# Mutating a minibinder against a Streptomyces toxin

The target was a toxin from an unclassified Streptomyces.

Target sequence: MKFKLGWGRTRKHEWAQALQGLVLPNGDRTPEMLLREYVRQVRGNELVLSRDPLVASPGGPSGAWVTAGDTDLIWVHPAASGVQYGHIIGHEVGHMVNGDEPDPLDLATLFRMLQGICTHTDADLWERSMCRTDFSEERERRAEEFGYFAEEWLQRAPDSTPDLLSNMRNSLETRSAW

Starting binder sequence: MSEEEELEAILKELFEAYLELKEKNPNDPRGRFRMALIRKVFELFAEYTGDGGVSELAKAMLKAID

Folding the sequences together gives this model.
Amino acid sequence: MKFKLGWGRTRKHEWAQALQGLVLPNGDRTPEMLLREYVRQVRGNELVLSRDPLVASPGGPSGAWVTAGDTDLIWVHPAASGVQYGHIIGHEVGHMVNGDEPDPLDLATLFRMLQGICTHTDADLWERSMCRTDFSEERERRAEEFGYFAEEWLQRAPDSTPDLLSNMRNSLETRSAW
Amino acid sequence: MSEEEELEAILKELFEAYLELKEKNPNDPRGRFRMALIRKVFELFAEYTGDGGVSELAKAMLKAID
């Protein structure tokens, strides 16, 4: 038998450890709340969150994470439904938790996203001049898997036990929640 | 218009857009994300090989917005 179960358990354990120090506020436990607290508490950054339709483009991404100085900027496509919104946010948190670089947006993608701001007629000009950088299928798959893990992790209700006991319980529940 | 002239025009238009966004609504999340995308364009052009007018223009724009 393969040790795939051990692989998945190890990955969930690492994700639970990455999240165990978070102090989550009372209220709705959503991927957006997780993003806000992870960026504030772990990354130490300001968060800018946008659903701007002006940067949405055909064939463009459904979500994007970029940085500017001490600011994390997350964009989610305005057509994303409430459930899709949460999935996209969880995916982007996954990149952060996995230690990935911010989205490797190439110039072709940037020009498509900026066409509503820039009036020049030929975004293909730059595509001919530079190699496009593709993101790794593994990078994206791991972020997606984190999104599913995070959704389950967020559904575990906090209780009035001390933070230490809460962290221990969250770790055990994360291990069983495959 | 040459490719270099067209690229320089693109950079100048984006720079004007950046300054307008910063002036009008500097704390608006939509504008801030747009500004970050524009900055990324300047960063990629600054790394463009061949130290042409485009790369030097992008470097100057980055310095101006920092």
């Amino acid at each position: 038998m393969k040790f795939k179960l051990g692989w998945g358990r190890t990955r969930k354990h690492e994700w639970a450890q990455a999240l165990q120090g978070l102090v989550l506020p009372n209220g709705d436990r959503t991927p957006e709340m997780l993003l806000r607290e992870y960026v504030r508490q772990v990354r130490g950054n300001e968060l800018v969150l946008s659903r701007d339709p002006l940067v949405a483009s055909p064939g463009g991404p459904s979500g994007a994470w970029v940085t500017a100085g001490d600011t994390d900027l997350i964009w989610v496509h305005p057509a994303a439904s409430g459930v899709q919104y949460g999935h996209i946010i969880g995916h982007e948190v996954g990149h952060m938790v996995n230690g990935d670089e911010p989205d490797p947006l190439d110039l072709a993608t940037l020009f498509r996203m900026l066409q509503g701001i820039c009036t020049h007629t030929d975004a293909d000009l730059w595509e001919r001049s530079m190699c496009r950088t593709d993101f790794s299928e593994e990078r994206e798959r791991r972020a997606e898997e984190f999104g599913y893990f995070a959704e389950e992790w967020l559904q575990r209700a906090p209780d009035s036990t001390p933070d230490l006991l809460s962290n221990m319980r969250n770790s055990l529940e994360t291990r069983s929640a495959w | 218009m040459s490719e270099e002239e067209e690229l320089e025009a693109i950079l100048k238009e984006l720079f004007e857009a950046y300054l307008e966004l910063k002036e009008k609504n500097p704390n608006d999340p939509r504008g801030r994300f747009r500004m970050a995308l524009i900055r990324k364009v300047f960063e990629l052009f600054a790394e463009y090989t061949g130290d042409g007018g485009v790369s030097e223009l992008a470097k100057a724009m980055l310095k101006a917005i920092d």

All structures and binding outcomes described here were predicted by computation, and none was measured.

## Candidate 1: R32L+L44K

R32L+L44K was favored by the calculation over the starting design. In the binder's second helix, Leu32 kept the contact with target Val48 but gave up arginine's salt bridge to target Glu46. Binder Leu44 had touched target Leu107, while Lys44 also reached Asp106 and Leu110. Lysine's long carbon stem and charged tip plausibly suited a patch where leucines bordered an acidic residue, although neither mutation was tested alone. The pair was carried forward as the incumbent.

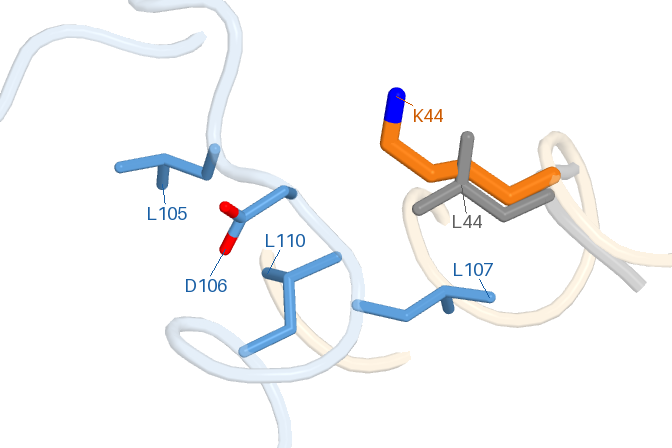
L44K beside target Leu105, Asp106, Leu107 and Leu110, with the old side chain gray, the new one orange and target residues blue. Dashes in these pictures mark polar contacts in a single prediction; the discussion ignores those that don't recur across predictions.

## Candidate 2: A9V+F33H

A9V+F33H was predicted to be harmful, and the incumbent stayed. Binder Phe33, in the second helix, had nestled among target Val55, Val66, Leu73, Ile74 and Trp75. The smaller, more polar histidine met only Ser50, Leu73 and Trp75. In the first helix, Val9 lost alanine's contact with target His120. Poorer filling of the hydrophobic site was a likely cause, but the two effects could not be separated.

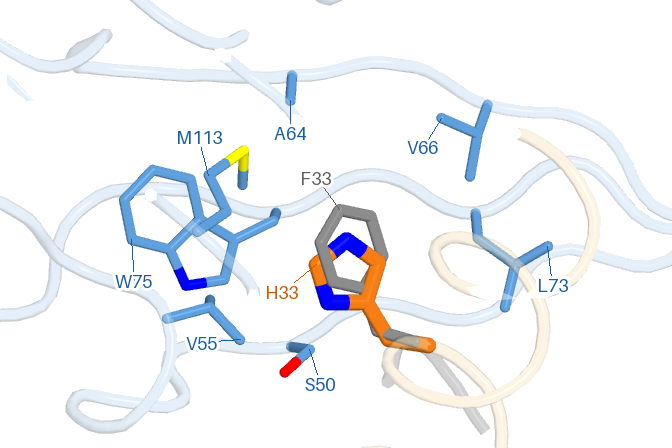
F33H with target Ser50, Val55, Val66, Leu73 and Trp75.

## Candidate 3: E6M+R34G

The calculation strongly disfavored E6M+R34G, which was dropped. Binder Arg34 had formed a salt bridge with target Asp52 and rested against Leu54 and Ile117. Glycine left only glancing contacts and may also have loosened the second helix. Binder Met6 made fuller contact with target Leu125 than glutamate had and reached Arg128, so the loss of arginine seemed the likelier problem.

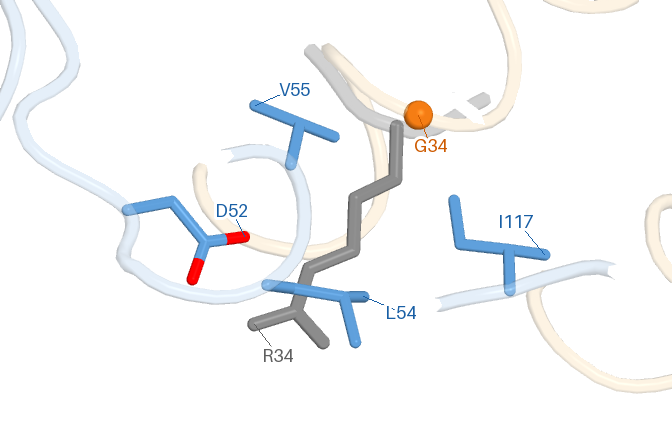
R34G with target Asp52, Leu54, Val55 and Ile117.

## Candidate 4: E13D+R30H

E13D+R30H was computed to be neutral and was not adopted. Binder Glu13, in the first helix, had hydrogen-bonded to the side chain and backbone of target Thr119. The shorter aspartate made such bonds with target His120 instead. Binder His30 stayed against target Asp52, as arginine had, and added contact with Arg51 and a hydrogen bond to Ser50. The new polar arrangement apparently served about as well as the old.

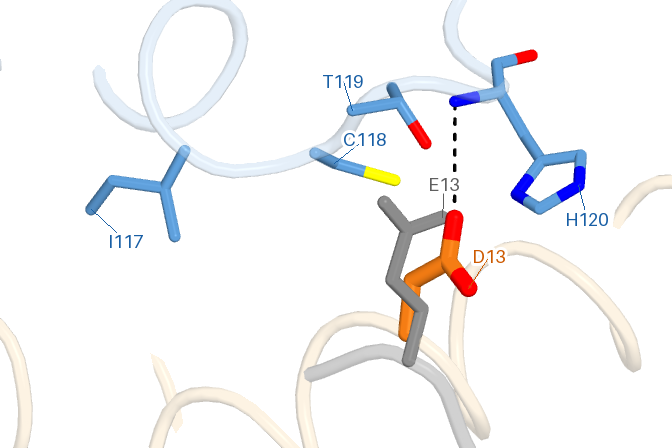
E13D with target Ile117, Cys118, Thr119 and His120.

## Candidate 5: F33Y+L37F

F33Y+L37F was expected to hurt badly and was discarded. The binder could no longer be placed reliably, so its new contacts were unknown. In the incumbent, binder Leu37 sat among target Val55, Leu110, Met113 and Leu114, one helical turn from binder Phe33. A bulkier ring at 37 or an added hydroxyl at 33 may have overfilled this nonpolar region.

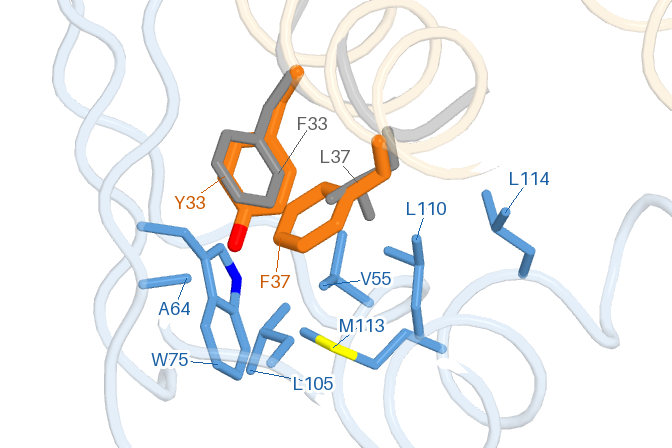
F33Y+L37F with target Val55, Trp75, Leu110, Met113 and Leu114.

## Candidate 6: E3D+L37Y

E3D+L37Y was computed to be highly unfavorable, leaving the incumbent in place. Again no dependable bound structure emerged. Binder Glu3 had touched target Leu125 from the start of the first helix, whereas binder Leu37 had been surrounded by hydrophobic side chains. Forcing a large ring with a polar tip into that space seemed more disruptive than shortening Glu3, though this remained an inference.

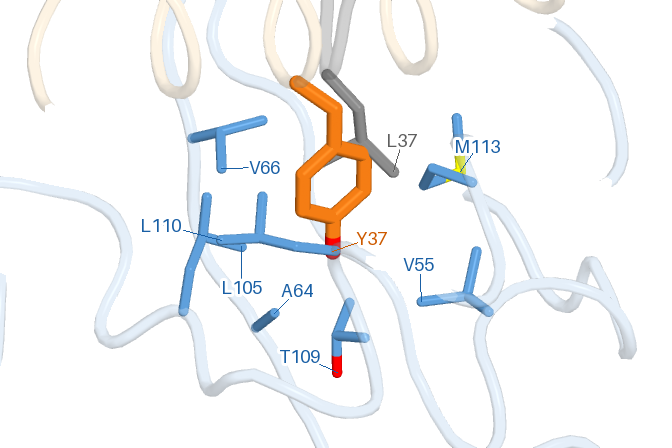
L37Y with target Val55, Val66, Leu105, Leu110 and Met113.

## Candidate 7: L21I

L21I was predicted to be harmless but offered no advantage, and it was not kept. Neither leucine nor isoleucine at this first-helix position made lasting contact with the target, which fitted the unchanged outcome.

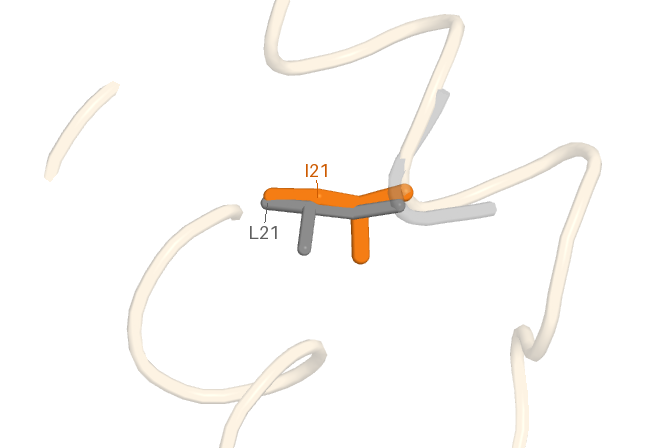
L21I, with no target residue near enough to be drawn.

## Candidate 8: F45I

F45I was predicted to be helpful and joined R32L+L44K in the incumbent. Late in the second helix, binder Phe45 had contacted target Leu107 and Phe111, and isoleucine retained only Leu107. Nearby, however, binder Lys40 gained a salt bridge with target Asp103, and binder Val41 reached target Leu107. The smaller side chain may have let its neighbors settle more snugly against the target.

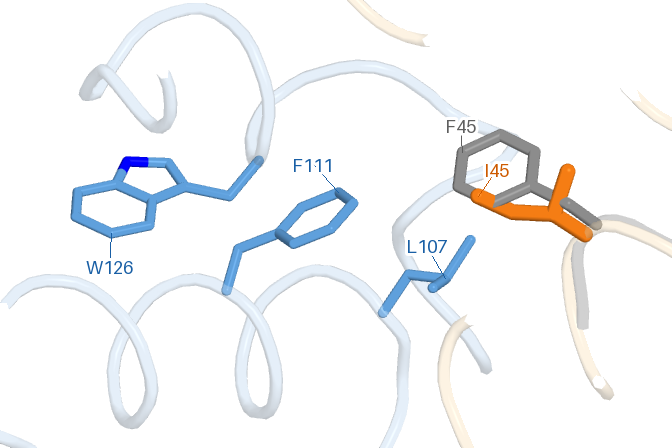
F45I with target Leu107, Phe111 and Trp126.

## Candidate 9: E3D+L14I

Against the new incumbent, E3D+L14I was disfavored by the calculation and set aside. Binder Asp3 touched target Leu125 but lacked glutamate's salt bridge to Arg128. Binder Ile14 kept target Cys118 while losing leucine's contact with Leu114, perhaps because isoleucine branches closer to the backbone. Binder Ile10 also lost target Cys118, and the bridge from binder Lys40 to target Asp103 disappeared. Either mutation could have contributed.

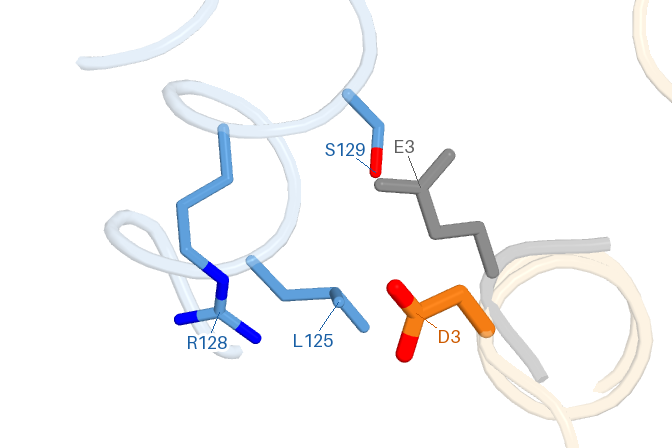
E3D with target Leu125, Arg128 and Ser129.

## Candidate 10: K40M

K40M was expected neither to help nor to hurt, so lysine stayed. Methionine preserved the contacts with target Val66 and Leu110 and exchanged the salt bridge to Asp103 for contact with Leu105. The added nonpolar contact may have offset the lost charge pair.

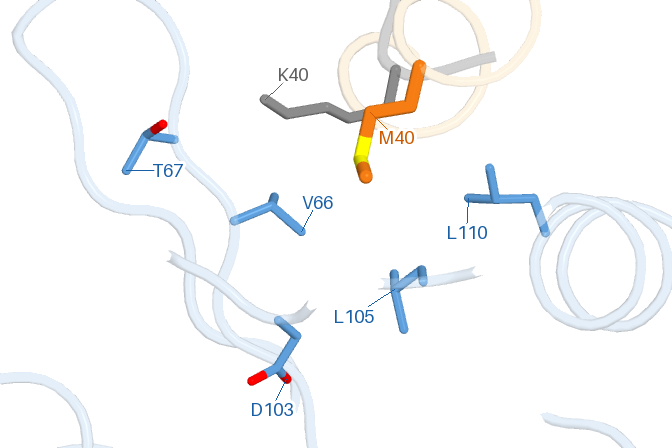
K40M with target Val66, Asp103, Leu105 and Leu110.

## Candidate 11: E3M

The calculation was indifferent to E3M, and the incumbent stood. Binder Met3 lay against target Trp126 in place of glutamate's salt bridge with Arg128. That bridge therefore looked replaceable, and its loss alone was a weak explanation for the outcome of E3D+L14I.

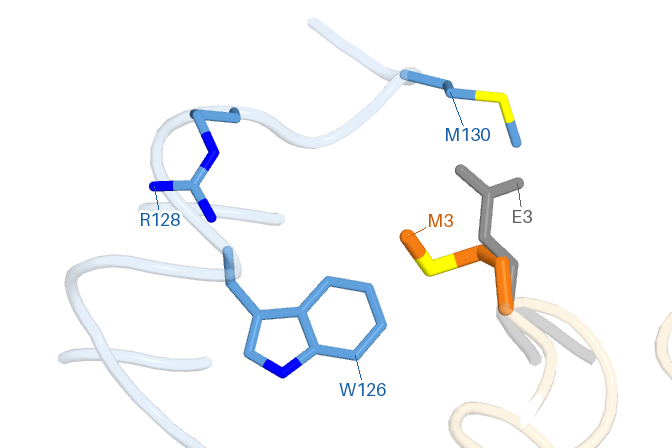
E3M with target Trp126, Arg128 and Met130.

## Candidate 12: R34F+V41Y

R34F+V41Y was predicted to be very harmful and was rejected. Binder Phe34 still touched target Leu54 and Ile117 and added Val55, but could not replace arginine's salt bridge to Asp52. Binder Arg30 took up that bridge without rescuing the design. Binder Tyr41 kept target Leu107 and Phe111 and traded Leu110 for Leu114. Meanwhile, the first helix lost contacts with target Cys118 and His120, suggesting that one or both rings had disturbed the wider fit.

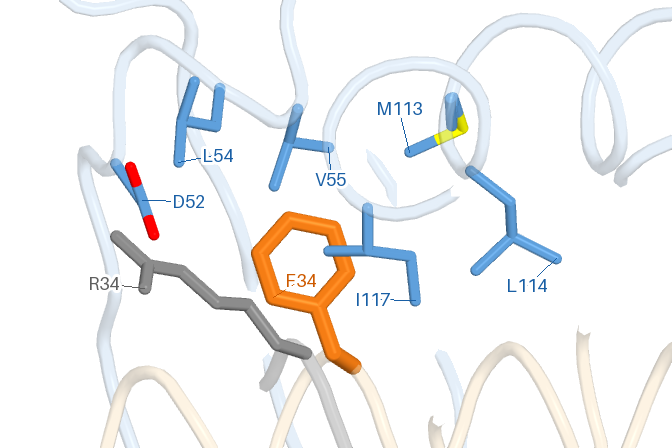
R34F with target Asp52, Leu54, Val55 and Ile117.

## Candidate 13: E6L

E6L was computed to make little difference and was not retained. Binder Glu6 had formed a salt bridge with target Arg128 but also lay near the like-charged Asp122. Leucine removed both interactions, kept target Leu125 and added His120 and Trp126, while binder Glu3 lost its own bridge to Arg128. The gains and losses appeared to cancel.

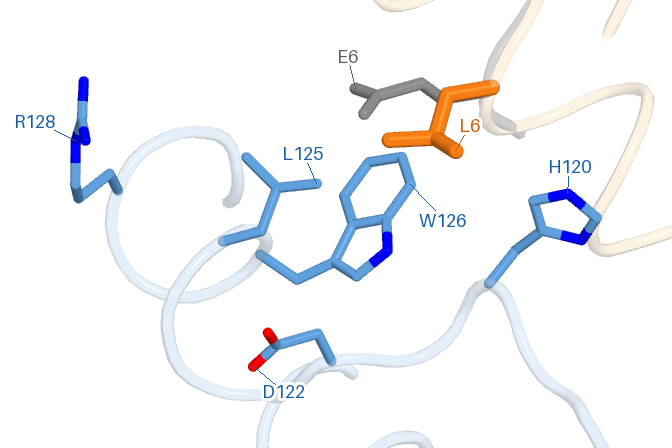
E6L with target His120, Asp122, Leu125, Trp126 and Arg128.

## Candidate 14: L37Y+Y48W

L37Y+Y48W was heavily disfavored by the calculation, and the incumbent was kept. Binder Tyr48, in a loop, had contacted target Met130, and binder Leu37 had occupied the hydrophobic site around target Leu110 and Met113. The mutant's placement was too uncertain to interpret. Every candidate with an aromatic residue at 37 had behaved this way, which pointed to a size limit there, although each carried a second mutation.

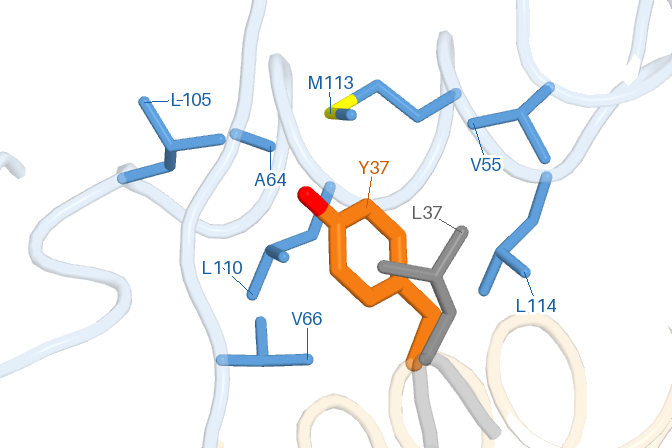
L37Y with target Val55, Leu105, Leu110, Met113 and Leu114.

## Candidate 15: E13N

E13N was computed to be unfavorable and was not carried forward. Binder Glu13 had touched target Cys118 and hydrogen-bonded to Thr119 and His120. Asparagine held no persistent contact, and binder Ile10 also lost target Cys118 and His120. Since the similarly sized aspartate had been tolerated alongside R30H, the negative charge probably mattered more than length.

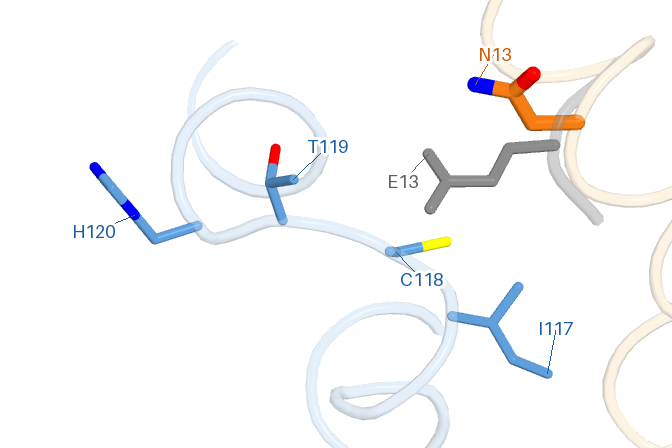
E13N with target Ile117, Cys118, Thr119 and His120.

## Final design: R32L+L44K+F45I

The best design carried R32L+L44K+F45I. It was favored by the calculation over the start, and its interface was predicted with confidence.

Final binder sequence: MSEEEELEAILKELFEAYLELKEKNPNDPRGLFRMALIRKVFEKIAEYTGDGGVSELAKAMLKAID

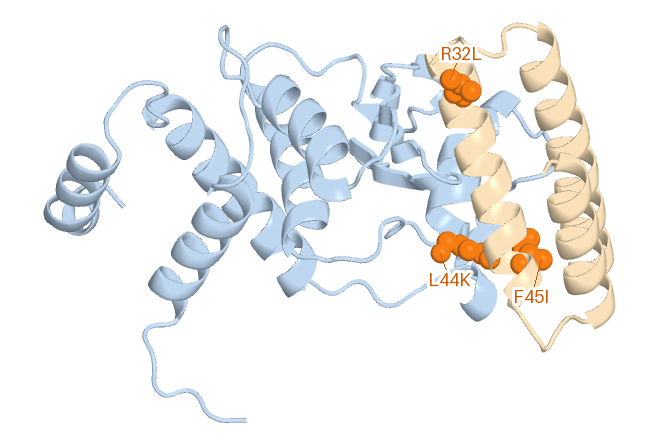
The final complex, with the target pale blue, the binder pale orange and the side chains changed by R32L+L44K+F45I as orange spheres.

## What the predictions favored for this target

The predictions favored a closely fitted hydrophobic face on the binder's second helix, with Phe33 against the target's strand residues Val66, Leu73 and Trp75, and Leu37 among target Val55, Leu110, Met113 and Leu114. Charged side chains flanked it in the preferred design: binder Arg34 paired with target Asp52, and binder Lys40 and Lys44 with target Asp103. Lys44 was only ever introduced together with Leu32. Single mutations supported isoleucine over phenylalanine at binder position 45, and glutamate over asparagine at 13, facing the target's Thr119 and His120 loop.

Binder positions 3, 6 and 40 each accepted a nonpolar replacement without predicted gain. The calculations argued against removing the acid at 13 and, on the evidence of paired mutations only, against aromatic residues at 37 or 41, more polar rings at 33, isoleucine at 14 and the loss of Arg34.